Substitutions in a minibinder against a PEP-CTERM domain protein

The starting design is a helical minibinder of 74 residues with no reliably predicted position on its target, a PEP-CTERM protein-sorting domain-containing protein from Posidoniimonas polymericola. All structures here are computed, so read every effect on binding as a prediction, not a measurement.

Target sequence: MMKRHSFAVAAMLIAGLMVVQTGQAGVLSGNGAALPGWTGTVPYDNGNNLSGSIDFAVFTAADFNANFGGMGYVPGDAYVYTYQTNNAGSDNFSQLTVGITNPANTIGTFNIGDVDTSSSLFDGSGNAEFQFLSPAVATGQSSYGLAFSAPTLPIQLGGIISDGGGAIQIALPSPGTVPEPAAACLLALAGGVAVSTRRSRVAKQS

Starting design: QRKRPLTPDEISYLRLLQRYLRKHYPGWRGYVENPEDFTADTIEAMADFVEEHKDEFPDPDDILRKLRRILRRL

The predicted pose of the binder on its target:
Amino acid sequence: MMKRHSFAVAAMLIAGLMVVQTGQAGVLSGNGAALPGWTGTVPYDNGNNLSGSIDFAVFTAADFNANFGGMGYVPGDAYVYTYQTNNAGSDNFSQLTVGITNPANTIGTFNIGDVDTSSSLFDGSGNAEFQFLSPAVATGQSSYGLAFSAPTLPIQLGGIISDGGGAIQIALPSPGTVPEPAAACLLALAGGVAVSTRRSRVAKQS
Amino acid sequence: QRKRPLTPDEISYLRLLQRYLRKHYPGWRGYVENPEDFTADTIEAMADFVEEHKDEFPDPDDILRKLRRILRRL
């Protein structure tokens, strides 16, 4: 229930919010609930009007819900890929694009910043797009938490930051090919069958 | 004369704007399906529409500044 979540967040927030909310910029970066090695900050600067940083963290759905449940985003799969833009540039930030080469779903946002997206969508061409038209993310502001879900563990891939006139490519986490451990067993079994039918004389079990 | 093609980022921004316009202003008739069909005239028409309806946008001056920046490059 929303009031119980608000009260529980407020009660956890008496201890947790007071502690977690200190140093509010970077709520994702260094988050102890994130998958190890899959939290951090990527600075960007094109030497002109486009500068700032992107915070990121990848969570299991359970850990995401424990930390950010009730803030507007409901995970659609085993892992939640999260990002937050922090604009330090003179141009207003208008778009983050995250490259995705493996299945992802359930794109949206959660309220941990200043500016929500005007739209978020998968473009059908291998990108998750988080867009800030009106308003855009002004100098000194941060986006909301930006999120999508996927069944697989992260790899390092890339994203594009733009203000509509300039762009910067950066390295960001994106869904990889390794599924959750239980699904990995099923995938390995399916793959083993396929390999077995084609190359059984070479494989040890054939 | 010498025409500069739109950059991918400019195309992305224009597609963003026209999706927003089509969704929120059903009477707007300027949607461009192919990026090759974005012209100075269509971009100016979008800018004119935003200017005319400024009070309906939270930050219309940001949109107009970006559209005018694109137009200056063309």

Each mutant is made from the incumbent, the best design so far. Substitutions always refer to the binder.

The first mutant, E10D+L16R+R65Q, shortens an acid and adds a positive charge in helix 1, and removes a charge from helix 3. The original residues have no dependable contacts. Compared with the starting design, it is predicted to reduce affinity. Its placement is also uncertain, so contacts cannot explain the loss.

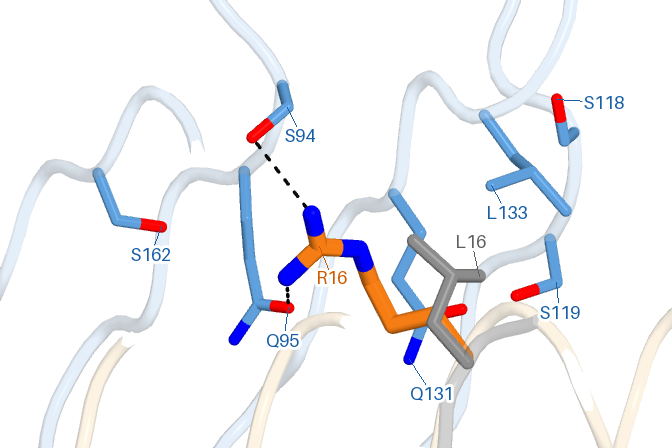
L16R, with the old side chain gray, the new one orange, and target Ser94, Gln95, Gln131 and Leu133 among the blue residues. Here and below, any dashes link polar atoms that lie close in one sampled model; the text counts only contacts that most of the models share.

Y13V+L17Y+Y20I rearranges the aromatic and aliphatic side chains of helix 1, again with no known contacts to go on. Put simply, the binder is expected to stick less tightly. No clear binding mode emerges to suggest why, and the starting design stays.

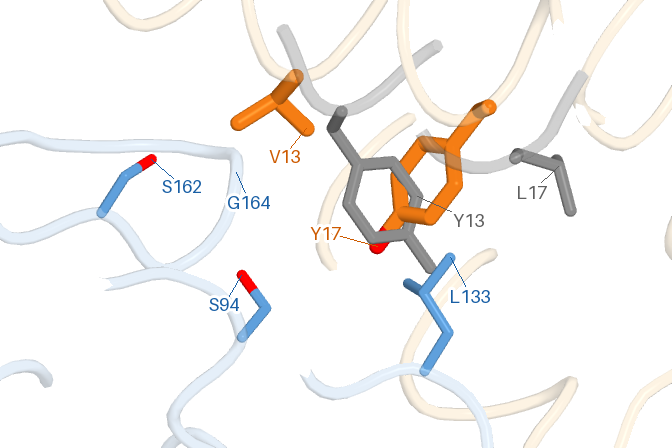
Y13V+L17Y beside target Ser94, Leu133, Ser162 and Gly164.

L16M+P58T replaces a leucine in helix 1 and a loop proline, neither with an established partner. Applied to this binder, the pair yields a far tighter predicted binder and becomes the incumbent. The design now has a defined position: Met16 lies against target Gln131 and Leu133, while Thr58 rests on target Ser134 and Pro135 and hydrogen bonds to Ser134 through both backbone and side chain. Methionine's flexibility and threonine's hydroxyl may each help, but their effects cannot be separated.

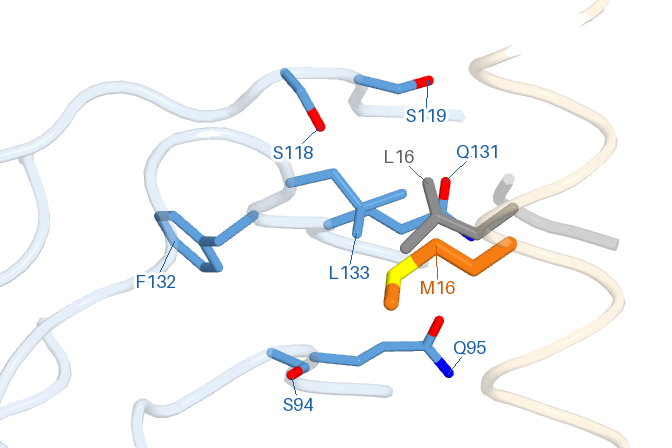
L16M beside target Gln95, Ser118, Gln131 and Leu133.

Y13H+Y20H changes two helix 1 tyrosines. Tyr13 touches target Ser94, Leu133 and Gly164, and Tyr20 touches target Ser118 and Leu133. The binder bearing both histidines is modelled to engage the target less tightly than the incumbent does, and is dropped. His13 keeps only Gly164 and His20 only Leu133. Binder Lys66 loses its hydrogen bond to target Ser94, though binder Asp9 gains contact with Gly165. The smaller, more polar rings probably cover the area around Leu133 less well.

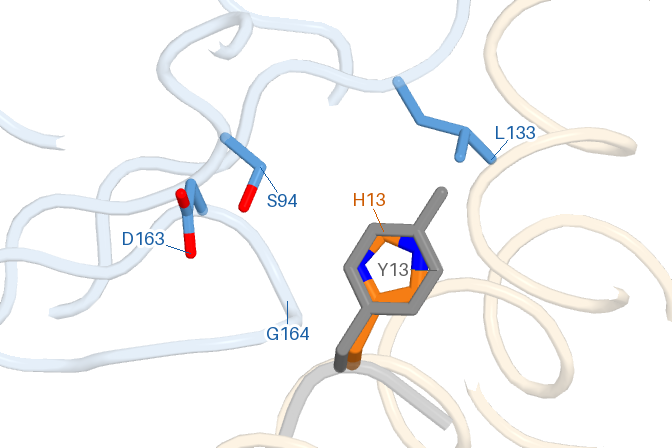
Y13H beside target Ser94, Leu133, Asp163 and Gly164.

Y20R+F57P replaces the tyrosine on target Ser118 and Leu133 and a loop phenylalanine that leans on target Ser134. Next to the incumbent, this mutant is predicted to bind far worse, and it can no longer be placed with confidence. A charge may suit the hydrophobic Leu133 poorly, or proline may distort the loop.

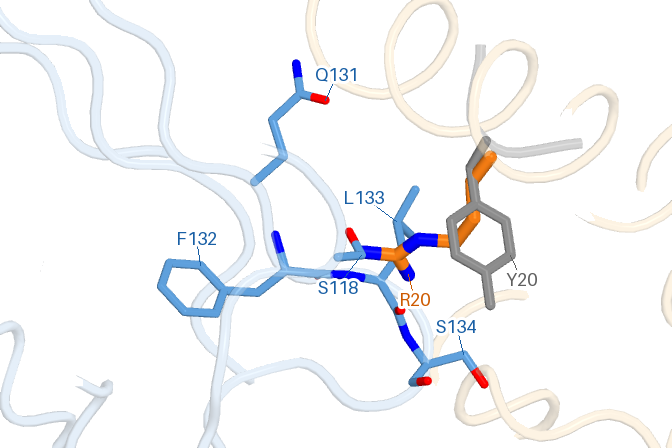
Y20R, overlaid on the incumbent's pose, near target Ser118, Leu133 and Ser134.

M16F+D62H+R69K alters helices 1 and 3. Met16 contacts target Gln131 and Leu133, Asp62 hydrogen bonds to target Asn92, and Arg69 forms a salt bridge with target Asp91 and a hydrogen bond to the Asp163 backbone. Compared with the incumbent, the set is predicted to reduce affinity sharply, and no reliable pose remains. A rigid ring may fit poorly at position 16, and lysine may lack arginine's reach, but no single cause is isolated.

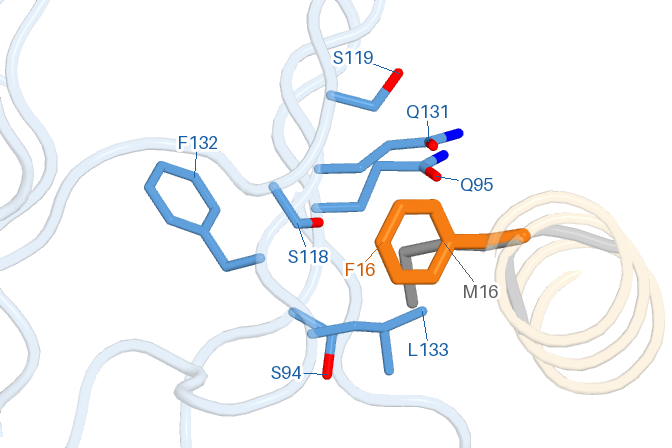
M16F, overlaid on the incumbent's pose, near target Gln95, Gln131 and Leu133.

Y13F+R65N removes the hydroxyl from the ring on target Ser94, Leu133 and Gly164, and replaces an arginine that only grazes target Asp91 and Asn92. Put simply, the binder is expected to stick much less tightly. Its position becomes uncertain. The hydroxyl may matter, or Arg65 may offer useful positive charge near Asp91, but the contacts do not explain so large a loss.

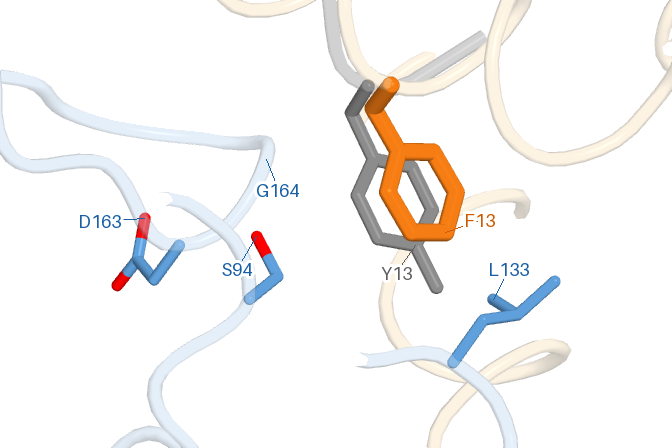
Y13F beside target Ser94, Leu133, Asp163 and Gly164.

D9L+M16S swaps the methionine on target Gln131 and Leu133 along with Asp9, which touches target Gly166 and Ala167, hydrogen bonds to the Gly166 backbone and sits near the like-charged Asp163. The pair yields a far looser binder in the model, with no settled pose. Serine is plausibly too small to replace methionine's packing, and leucine may be awkward at position 9.

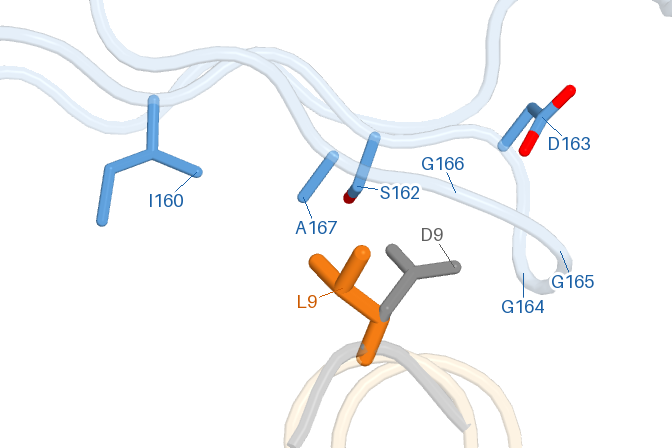
D9L, overlaid on the incumbent's pose, near target Asp163, Gly166 and Ala167.

Y13N+D62A+K66R changes the ring on target Leu133, the acid bonded to target Asn92, and Lys66, which touches target Asp163 and hydrogen bonds to Ser94 and the Asn92 backbone. This mutant is predicted to engage the target much less tightly than the incumbent does, and its placement is unresolved. Losing aromatic packing and a polar contact together is a likely reason.

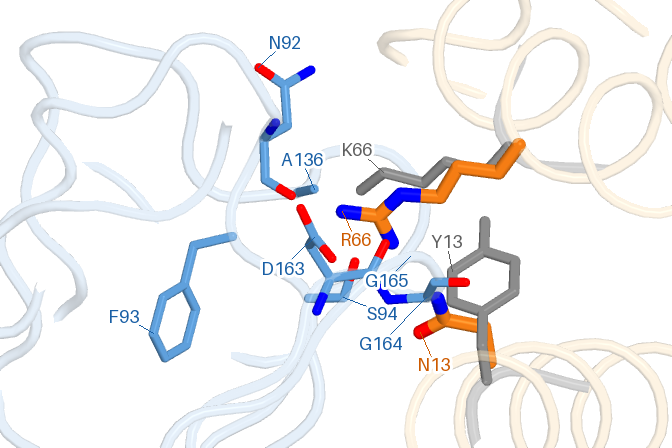
K66R+Y13N, overlaid on the incumbent's pose, near target Asn92, Ser94, Asp163 and Gly164.

Y20W+F57I returns to the tyrosine on target Ser118 and Leu133 and the phenylalanine on Ser134. Next to the incumbent, the mutant is predicted to bind better, and both substitutions carry forward. Trp20 spans Leu133 and Ser134, while Ile57 only brushes Ser134. The binder's Thr58 side chain and Asp59 backbone lose their hydrogen bonds to that serine. The broad indole may more than make up for these losses, although Ile57 could also contribute.

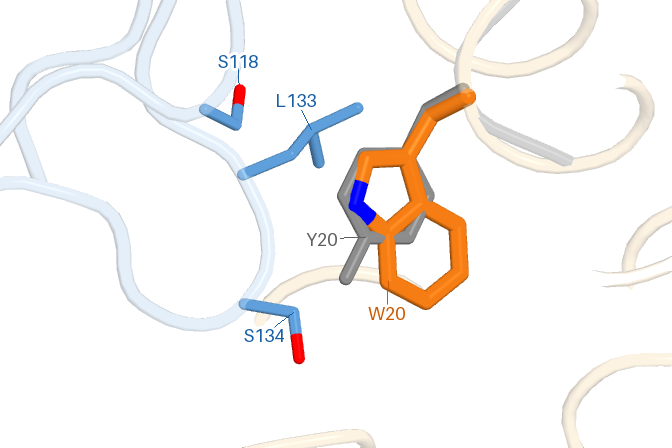
Y20W beside target Ser118, Leu133 and Ser134.

W20F+E33K+T58P shrinks that ring, reverses a loop charge with no lasting target contact, and restores proline where Thr58 meets target Ser134 and Pro135. Compared with the incumbent, it is predicted to reduce affinity greatly. Phe20 still touches Leu133 and Ser134, and Lys33 finds no steady partner. Pro58 keeps the backbone hydrogen bond but loses Pro135, while binder Asp9 gains a hydrogen bond to target Ser162. Thinner coverage of the target loop may contribute, though these modest shifts hardly explain the size of the drop.

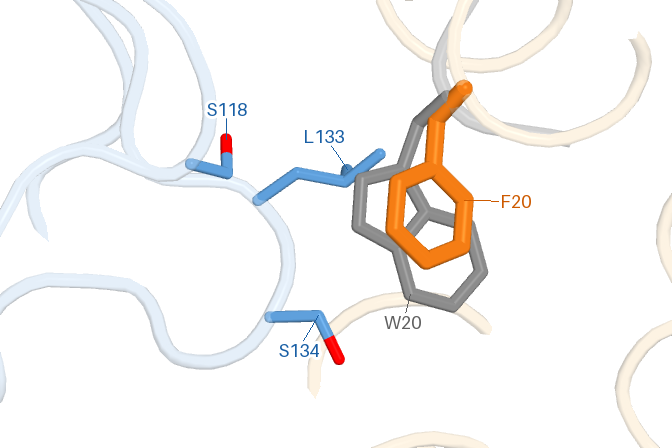
W20F beside target Ser118, Leu133 and Ser134.

D9A+R15K+R19N lies wholly in helix 1. Asp9 bonds to target Gly166 close to Asp163, Arg15 has no persistent partner, and Arg19 touches target Leu121. The set yields a tighter predicted binder and becomes the incumbent. Ala9 lightly contacts target Gln95, Ser162 and Gly164 through Ala167, while Lys15 and Asn19 make no steady contact. Binder Met16 gains target Gln95, and binder Lys66 loses its bond to Ser94. Relieving repulsion from Asp163 without adding bulk is a plausible reason, though D9A is not tested alone.

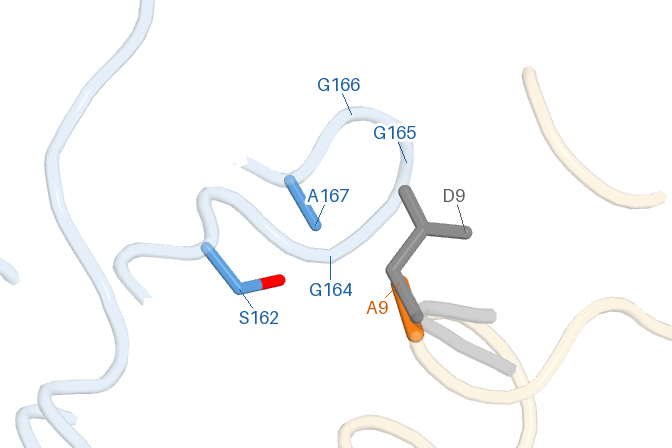
D9A beside target Ser162, Gly164, Gly165, Gly166 and Ala167.

E10S+M16L+R69Y replaces a glutamate skimming target Gly164, the methionine on target Gln95, Gln131 and Leu133, and the arginine now paired with both target Asp91 and Asp163. The binder bearing these is modelled to engage the target far less tightly than the incumbent does. Ser10 still skims Gly164, Leu16 misses Gln95, and Tyr69 touches only target Gly165. The lost salt bridges are a likely cause, perhaps compounded by leucine's shorter reach.

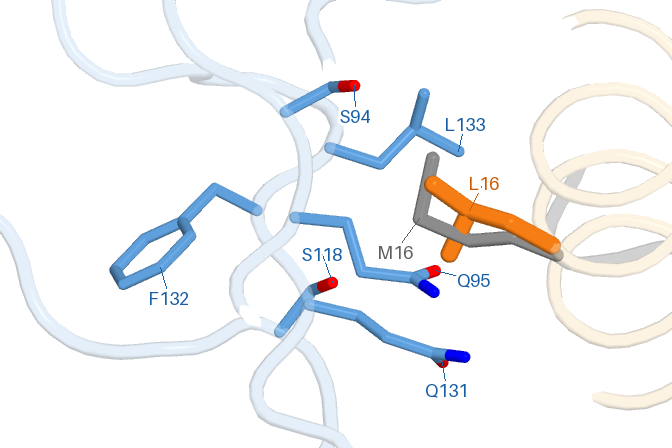
M16L beside target Gln95, Gln131 and Leu133.

A9F+D62N+K66I enlarges the alanine beside the target's glycine-rich turn and neutralizes two helix 3 residues. Asp62 bonds to target Asn92 near the like-charged Asp91, and Lys66 bonds to the Asn92 backbone and touches Asp163. Next to the incumbent, the mutant is predicted to bind far worse, with no dependable pose. Phenylalanine may crowd the turn, and isoleucine's side chain cannot supply lysine's hydrogen bond.

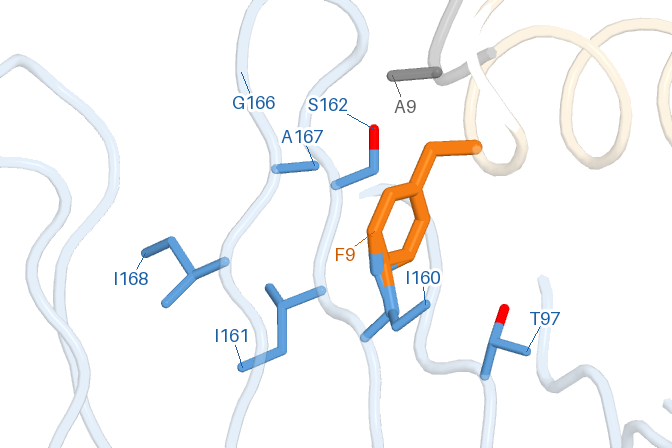
A9F beside target Thr97, Ile160, Ser162, Gly166 and Ala167.

A9K+D62A puts a long, positive side chain by the same turn and removes the acid bonded to target Asn92. Put simply, the binder is expected to stick far less tightly, and the incumbent stands. The mutant has no clear position, although both charge changes look suited to an acidic surface. Crowding at position 9 or loss of the Asn92 bond may outweigh any attraction.

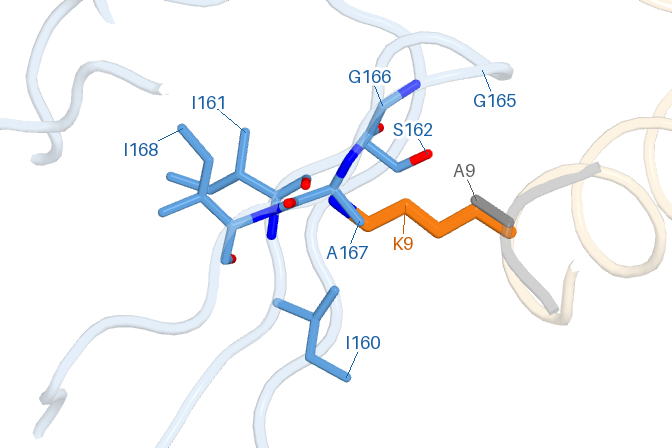
A9K, overlaid on the incumbent's pose, near target Ser162, Gly165, Gly166 and Ala167.

The best design overall carries D9A+R15K+L16M+R19N+Y20W+F57I+P58T. It has a confidently modelled interface and is predicted to bind far better than the starting design.

Final design: QRKRPLTPAEISYLKMLQNWLRKHYPGWRGYVENPEDFTADTIEAMADFVEEHKDEITDPDDILRKLRRILRRL

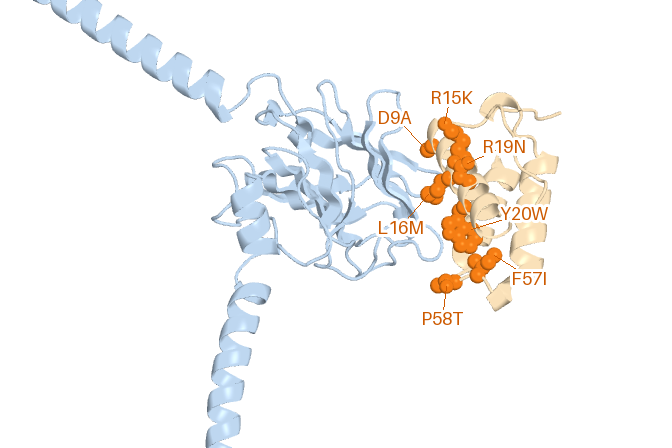
The final complex, with the target pale blue, the binder pale orange and side chains that differ from the start as orange spheres.

The predictions favor a binder that surrounds target Leu133 with hydrophobic side chains, here Tyr13, Met16, Leu17, Trp20 and Ile63. Among those tried, the preferred combination has tyrosine at 13, flexible methionine at 16 and a large aromatic at 20. Polar contacts border this patch: binder Ser12 bonds to target Gln95, Thr58 meets target Ser134 and Pro135, Asp62 and Lys66 hold target Asn92, and Arg69 pairs with target Asp91 and Asp163. Position 9 appears best small and uncharged.

The predictions disfavor designs that put bulk or charge at 9, shrink or replace the rings at 13 and 20, restore proline at 58, or disturb the charged residues at 62, 66 and 69. Because every mutant combines substitutions, each single-position preference remains an inference.